# Mutating a minibinder against Cas2

The target is the CRISPR-associated endoribonuclease Cas2.

Target sequence: MNLIEPINKVFYIAVYDITNPKKLPKVLKTFRKYMNWVQNSAFEGYLTAKQYQSLKEKLSAIINKEKDSIIFYYAEEQKHIGKKIIGTEKNEITQFF

Starting binder sequence: MLTRAERAANRAIAIGVLFLRRFPDYLTEEQVDRLMRAFDRVFADESVPEEGRRQYRRIRRRLRRLRRRLAQ

Backbone model:
Amino acid sequence: MNLIEPINKVFYIAVYDITNPKKLPKVLKTFRKYMNWVQNSAFEGYLTAKQYQSLKEKLSAIINKEKDSIIFYYAEEQKHIGKKIIGTEKNEITQFF
Amino acid sequence: MLTRAERAANRAIAIGVLFLRRFPDYLTEEQVDRLMRAFDRVFADESVPEEGRRQYRRIRRRLRRLRRRLAQ
């Protein structure tokens, strides 16, 4: 209990694959309103349930759900990793996480 | 403009780096083994830039160390 914990927030790592380069700037701008860019294809940060839902809605309106993917990873109880997906993920590596 | 192979490599690197930094205690031996195999498949594509391959080798080494620790 020596950390200052954000109240009602969950820490997410978000990874994305946006196939249309013309949409990428708007996707990144939208992410930056809520999360911190950490490297190519990745953001991280704390989100409340309301912030997550708002971000999800905005990203869903921008991407091509048939070709693009955004995955949010977060820690769950008992050392499980939770996963929430927007769009369609075809990358083999994410099948195991 | 990034190619499909470059995007896949970027995602693999991001997943590896962030899981090792943020969620290392959430990985099981099996998940580490599967992740290492998936990395090897992604980076077998020779069109992936050398910068990405260098990062991959670094991540793979870290995953191997974690695997050893989990095995006791």

All structures and binding effects described here are inferred by computation, and none is measured.

## 1. F19Y

With F19Y, the binder is predicted to bind the target less tightly. F19, in the binder's first helix, rests against the target's Y73, I81 and F97. Tyrosine keeps I81 and F97 but loses Y73, and the binder's nearby F23 loses the target's I13. The added hydroxyl is probably a poor match for this largely nonpolar patch. The starting binder remains the best design so far.

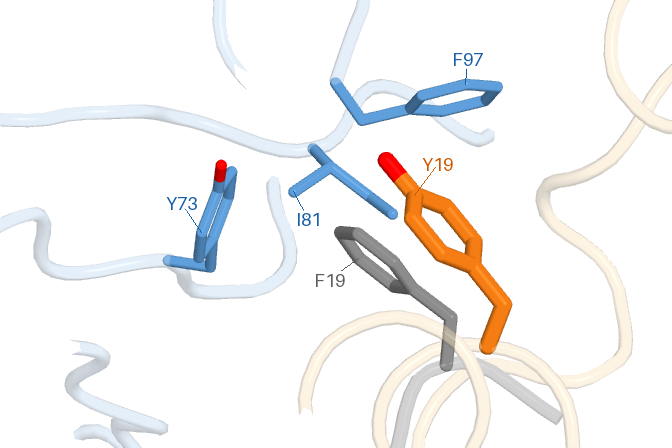
F19Y beside target Y73, I81 and F97, with the old side chain in gray, the new one in orange and the target's residues in blue. Each close-up shows one of several predicted models, with close polar atoms joined by dashes; the description keeps to bonds found in a majority of the models.

## 2. A14E

The computed call for A14E is that binding is down. The binder's A14, also in helix 1, sits against the target's Q39, which the glutamate only grazes. The binder moves on the target, and its R7 loses a salt bridge to the target's D17. A longer, charged side chain may not fit where a methyl group does. Alanine stays.

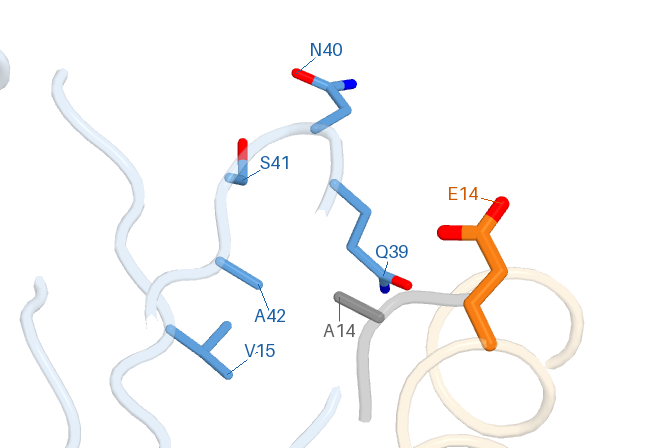
A14E with target V15, Q39, N40, S41 and A42.

## 3. R11M

The predicted affinity for R11M is greatly improved. In helix 1, the binder's R11 lies across the target's V15, Y16 and D17 and forms a salt bridge with its E89. Methionine gives up that bridge, keeps the other contacts and adds target I71 and T94. Nearby, binder A12 gains target I93 and binder I15 gains target Y73, although binder F23 loses some contact.

The likely lesson is that this site suits a long nonpolar chain. Burying a charge means stripping away its water, a cost that a salt bridge does not always repay. This mutant becomes the best design so far.

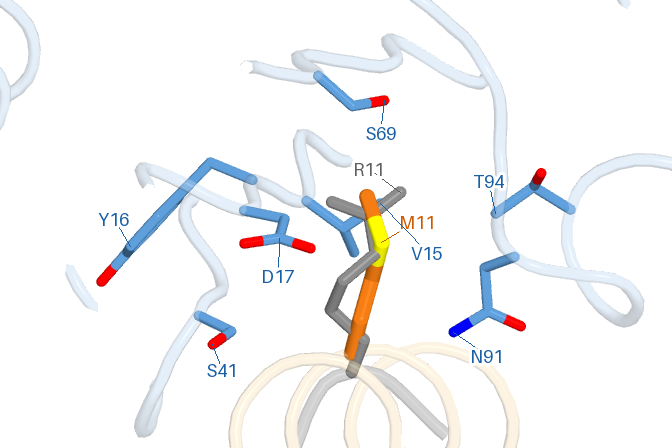
R11M with target V15, Y16, D17, S41, S69, N91 and T94.

## 4. F19M+F39M

Here F19M+F39M is examined, and predicted binding is enhanced by it. The binder's M19 meets the same target residues as the phenylalanine did: Y73, I81 and F97. In helix 2, the binder's F39 leans on target I93, whereas M39 only brushes it. Binder A38 regains I93, and binder F23 regains target F11.

Flexible methionines may let the two helices settle more comfortably than rigid rings do, but the gain cannot be assigned to either mutation. Both are carried forward alongside R11M.

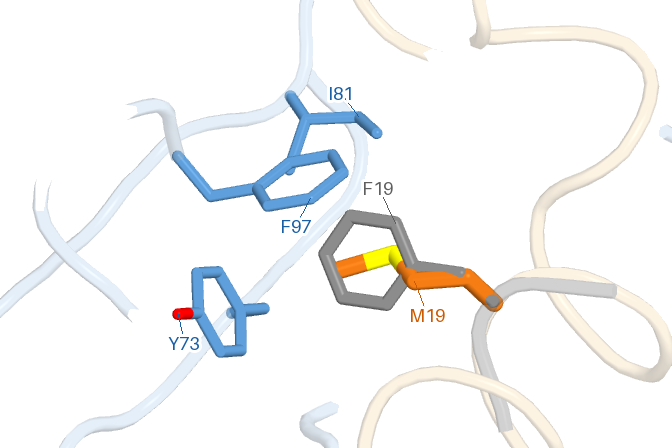
F19M with target Y73, I81 and F97.

## 5. R64K

With R64K, the binder appears in the prediction to bind far less tightly. Position 64 is in the binder's third helix, and neither arginine nor lysine keeps hold of the target there. Yet the binder changes position: its R7 leaves target D17, while its A8 and A12 meet the target's E92, Q95 and F96. Local contacts do not explain why so mild a substitution has this effect. It is dropped.

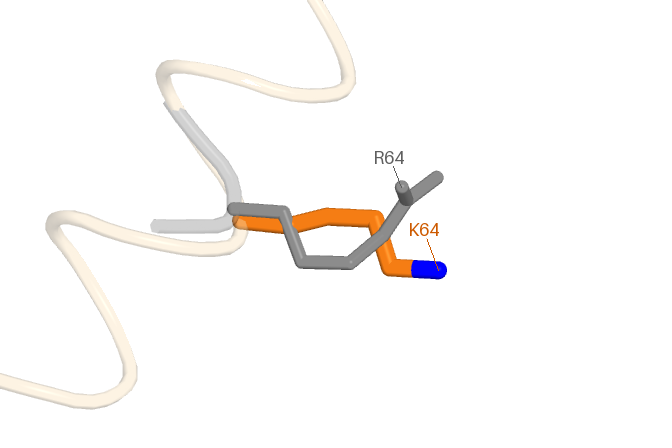
R64K, with the old binder laid onto the new pose and no target residue close enough to draw.

## 6. Y26F+E30V

The computed call for Y26F+E30V is that binding is roughly flat. Y26, in the loop after the binder's first helix, touches the target's A75, K79, H80 and I81. Phenylalanine retains all but H80. Binder position 30, in helix 2, makes no lasting contact as either glutamate or valine. The ring at 26 seems to matter more than its hydroxyl, though the two mutations could mask each other. Neither is kept.

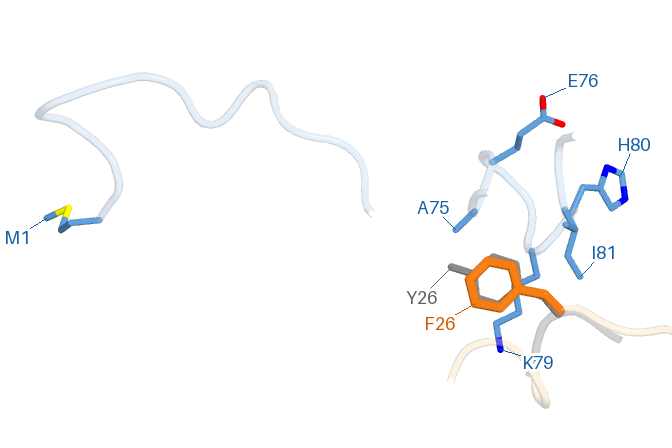
Y26F with target M1, A75, E76, K79, H80 and I81.

## 7. R21Y

The predicted affinity for R21Y is severely compromised. The binder's R21, late in helix 1, only skims the target's V38 and E44, and tyrosine has no stable contact at all. The binder is displaced, with its M1 leaving target P21 and its R7 leaving target D17 and T19. A positive charge near the acidic E44 may help orient the helix, although such light contact hardly accounts for the size of the loss. Arginine stays.

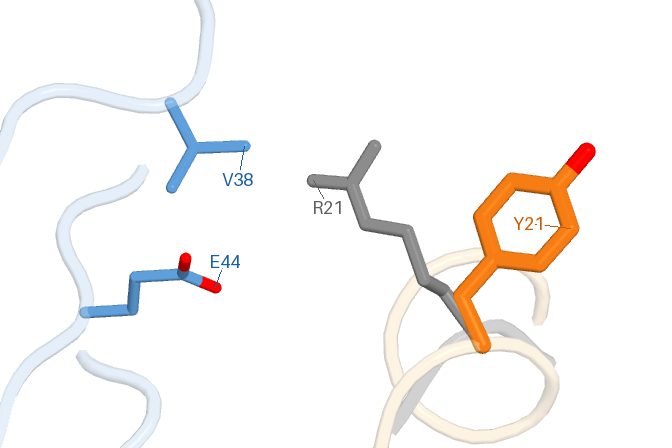
R21Y with target V38 and E44.

## 8. A38K

Here A38K is examined, and predicted binding is essentially unaffected by it. The binder's A38, in helix 2, meets the target's E92 and I93. Lysine keeps these and extends to Q95 and F96, while binder M19 loses target F97. There seems to be room for a long side chain, but a wider footprint brings no clear benefit, and lysine forms no salt bridge with E92. The best design so far is unchanged.

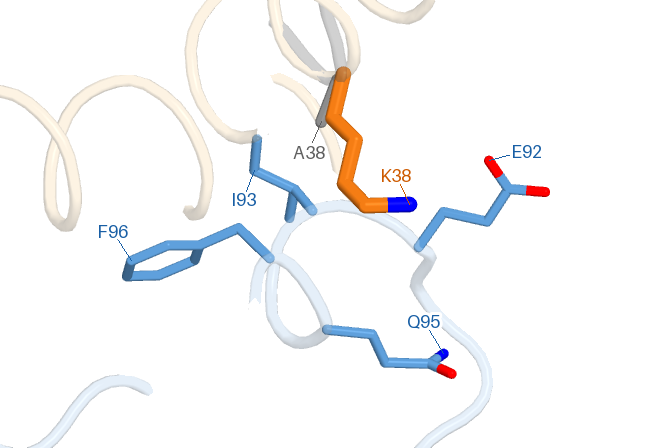
A38K with target E92, I93, Q95 and F96.

## 9. R7E+R22A

With R7E+R22A, the binder is predicted to bind much less tightly. The two arginines lie toward opposite ends of its first helix. R7 contacts target T19 and forms a salt bridge with D17, despite the like charge of the target's K90 nearby. R22 lies against target F11 and I13 and pairs with E44.

The mutant cannot be placed reliably on the target, so its contacts are unknown. Putting an acid opposite D17 and removing the partner of E44 are both plausible causes, and this mutant cannot separate them. Both arginines stay.

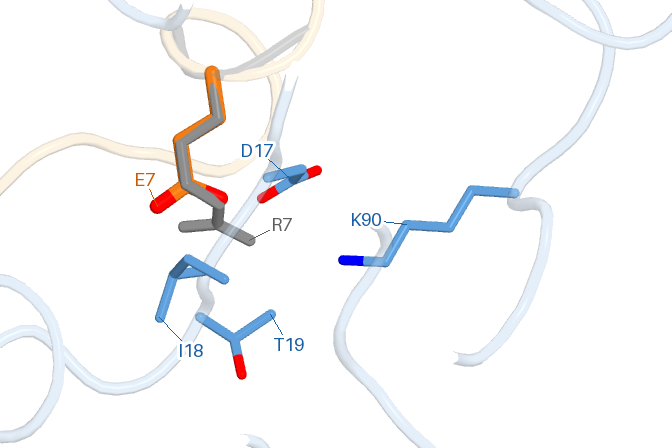
R7E, with the mutant laid onto the earlier design's pose, beside target D17, I18, T19 and K90.

## 10. E30Q

The computed call for E30Q is that binding is sharply down. Neither side chain at this position in the binder's second helix holds a contact with the target. Elsewhere, binder N10 loses target N40 and binder Y26 loses target H80. These changes offer little explanation. Loss of the negative charge is not a sufficient reason either, since valine was tolerated here alongside Y26F. Glutamate is retained.

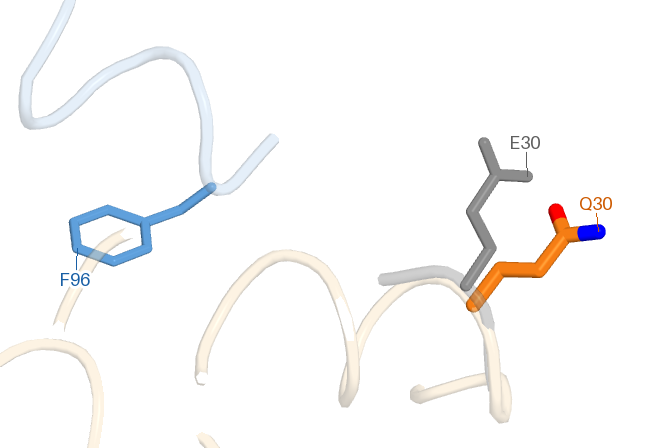
E30Q with target F96.

## 11. D25G

The predicted affinity for D25G is compromised. Position 25 lies in the loop between the binder's first two helices, and both residues make only glancing contact with target K79. Farther away, binder A12 and I15 lose target I93, while binder A12 and A38 gain target F96. Aspartate may help shape the loop or offer a weak attraction to K79, and glycine would add flexibility while removing the charge. The mutation is set aside.

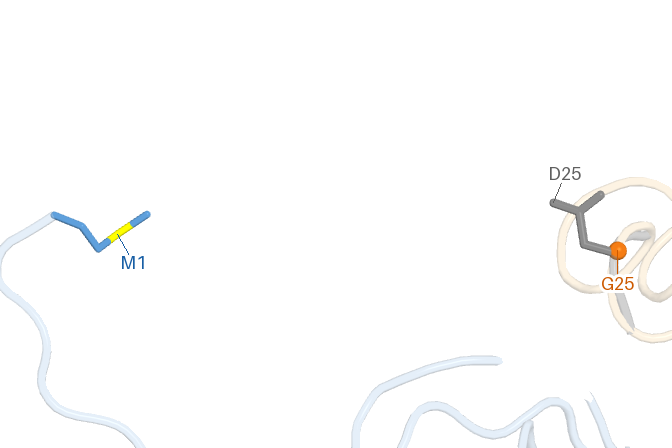
D25G with target M1.

## 12. N10R

Here N10R is examined, and predicted binding is diminished by it. The binder's N10, in helix 1, rests against the target's N40, but arginine finds no lasting partner. Binder A14 and V17 also lose target Q39, and binder M1 loses target P21. A short, neutral polar side chain probably fits this loop of the target better than a long, charged one. Asparagine stays.

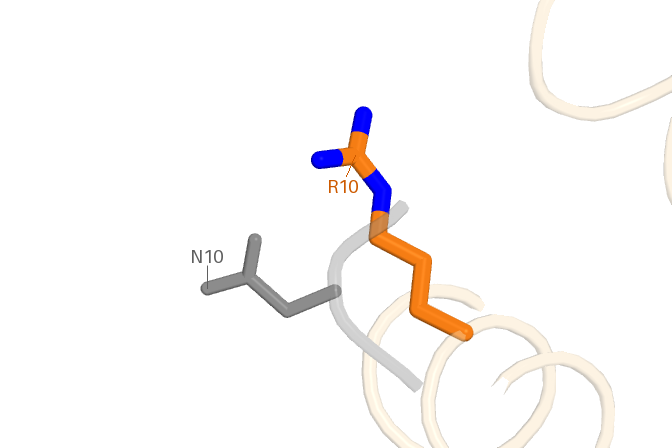
N10R, with the old binder laid onto the new pose and no target residue close enough to draw.

## 13. D25N

With D25N, the modelled binder holds the target far less tightly. Like aspartate, asparagine in this binder loop only brushes target K79. The binder's R4 gains a salt bridge to target E92, but its A12 loses target I93 and its V17 loses target Q39.

Asparagine keeps roughly the shape of aspartate, so the loss of charge, which it shares with glycine, is a plausible cause. The contacts do not explain why it fares worse than glycine. D25 is kept.

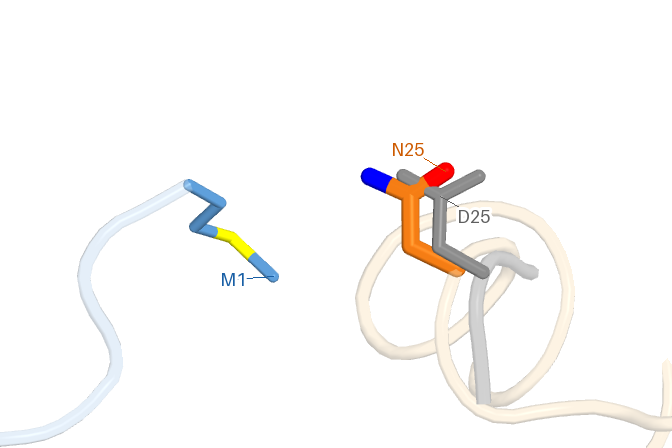
D25N with target M1.

## 14. Q31L

The computed call for Q31L is that binding is up. The binder's Q31, early in helix 2, lies against F96 and F97 at the end of the target chain. Leucine contacts only F97, while binder M19 loses that ring and binder F23 loses target F11. Since the footprint does not grow, the gain probably reflects better chemistry, with a hydrocarbon replacing a polar amide against an aromatic ring. Q31L joins R11M, F19M and F39M in the best design so far.

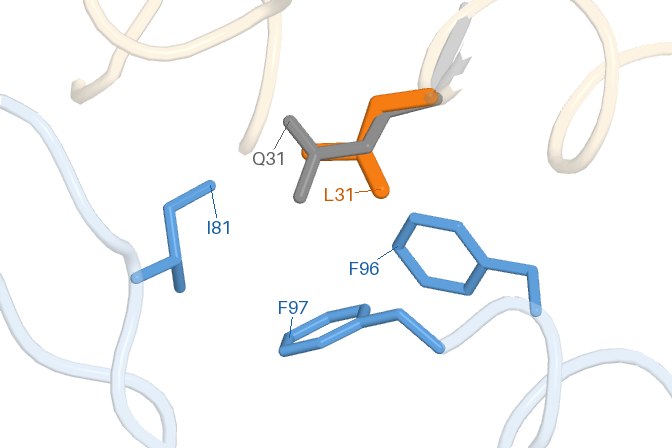
Q31L with target I81, F96 and F97.

## 15. L18H

The predicted affinity for L18H is compromised. The binder's L18, in helix 1, sits on the target's I13 and V38. Histidine keeps both, adds Q39 and A42, and forms a hydrogen bond to the backbone of Q39. Several binder residues also gain target F97, while others lose F96 or I81. The new hydrogen bond apparently does not pay for placing a polar ring on nonpolar strand residues. Leucine stays.

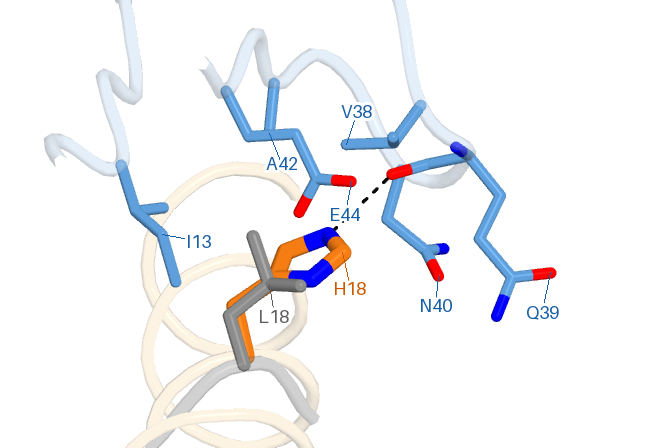
L18H with target I13, V38, Q39, N40, A42 and E44.

## 16. F23I

Here F23I is examined, and predicted binding is greatly diminished by it. F23, just past the binder's first helix, spreads its ring over the target's I13, Y73, Y74 and A75. With isoleucine, no dependable binding arrangement emerges, so there are no new contacts to compare. Being nonpolar is apparently not enough here, and the reach and flat face of the ring may anchor the loop. Phenylalanine is retained.

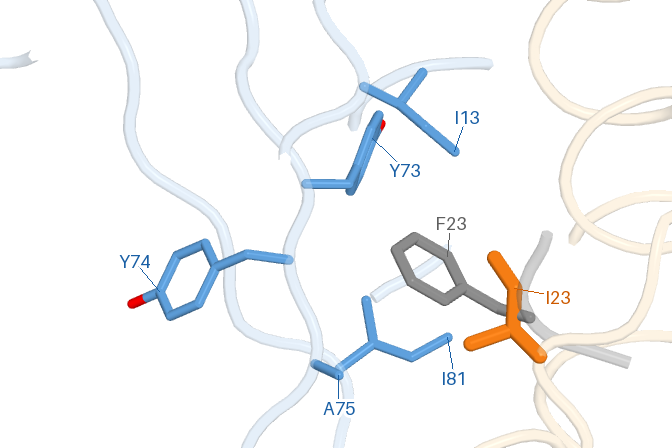
F23I, with the mutant laid onto the earlier design's pose, beside target I13, Y73, Y74, A75 and I81.

## 17. M39W

With M39W, the binder is expected to bind much less tightly. Both side chains at this position in its second helix touch target I93. The changes are elsewhere: binder I15 loses target I93 and F96 and gains F97, and binder R41 loses contact with target E92. The bulky indole may disturb how the two helices sit around the target's tail, which would fit the earlier gain when F39M accompanied F19M. Methionine stays.

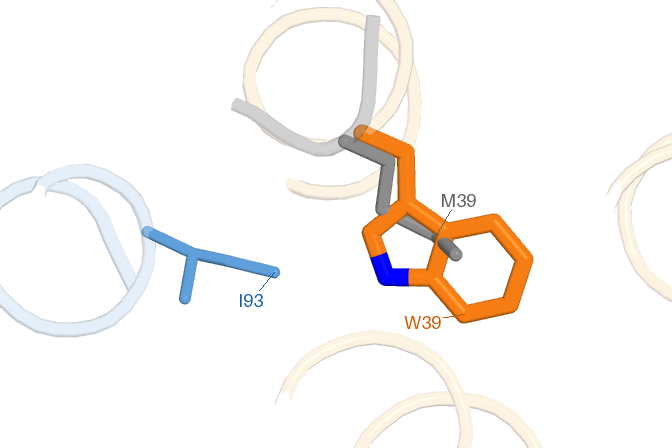
M39W with target I93.

## 18. M19L

The computed call for M19L is that binding is down. In the best design so far, the binder's M19 reaches from helix 1 to the target's Y73, I81 and F96. Leucine touches only F97, and binder I15 and L35 lose target F96 as well. The shorter, branched chain probably cannot span this patch. Tyrosine also lost Y73 here, which suggests that a nonpolar side chain able to reach that residue matters. M19 is kept.

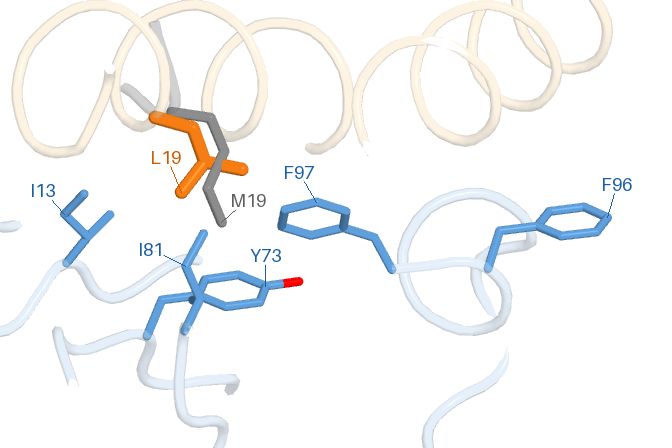
M19L with target I13, Y73, I81, F96 and F97.

## 19. R7N+F23I

The predicted affinity for R7N+F23I is severely compromised. In the binder's first helix, R7 contacts target D17 and T19, and asparagine cannot reproduce its salt bridge to D17. The loop also loses the ring that covers target I13, Y73, Y74 and A75. The mutant's position on the target is too uncertain to read contacts from. F23I has a similar effect alone, so the contribution of R7N is unknown. Neither mutation is kept.

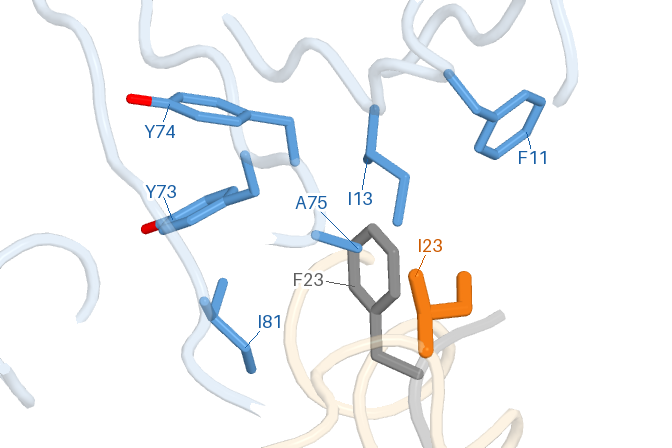
F23I, with the mutant laid onto the earlier design's pose, beside target F11, I13, Y73, Y74, A75 and I81.

## What the predictions favor against Cas2

The best design overall carries R11M+F19M+Q31L+F39M. It is predicted to bind far more tightly than the starting binder, and its interface is modelled with confidence.

Final binder sequence: MLTRAERAANMAIAIGVLMLRRFPDYLTEELVDRLMRAMDRVFADESVPEEGRRQYRRIRRRLRRLRRRLAQ

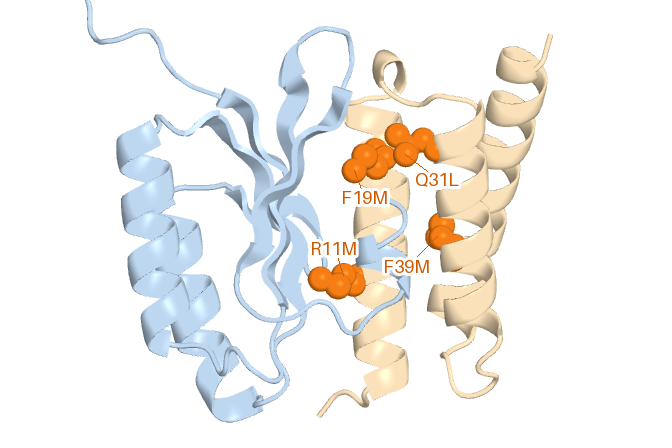
The whole final complex, with the target in pale blue, the binder in pale orange and the side chains that differ from the start as orange spheres.

The predictions favor a nonpolar face on the binder's first helix, laid across the target's strands. That means methionine at binder position 11, against target V15, Y16 and D17, and leucine at 18, against target I13 and V38. Position 19 needs a nonpolar chain that reaches target Y73 and I81, as methionine does. The binder's loop adds rings, with F23 over target I13 and Y73 to A75, and Y26 against target A75, K79 and I81. Helix 2 meets the target's tail, with L31 on F97, L35 on I93 and F96, and M39 beside I93.

Around this core, the favored design keeps a small A14 against target Q39 and a short, polar N10 against target N40. Its R7, R22 and R41 pair with the target's D17, E44 and E92, respectively, although no mutant isolates the value of these bridges.

The predictions disfavor polar rings at binder positions 18 and 19, leucine at 19, isoleucine at 23, tryptophan at 39, and long, charged side chains at 10 and 14. They also favor leaving the binder's R21, D25, E30 and R64 in place, even though these make little or no contact with the target.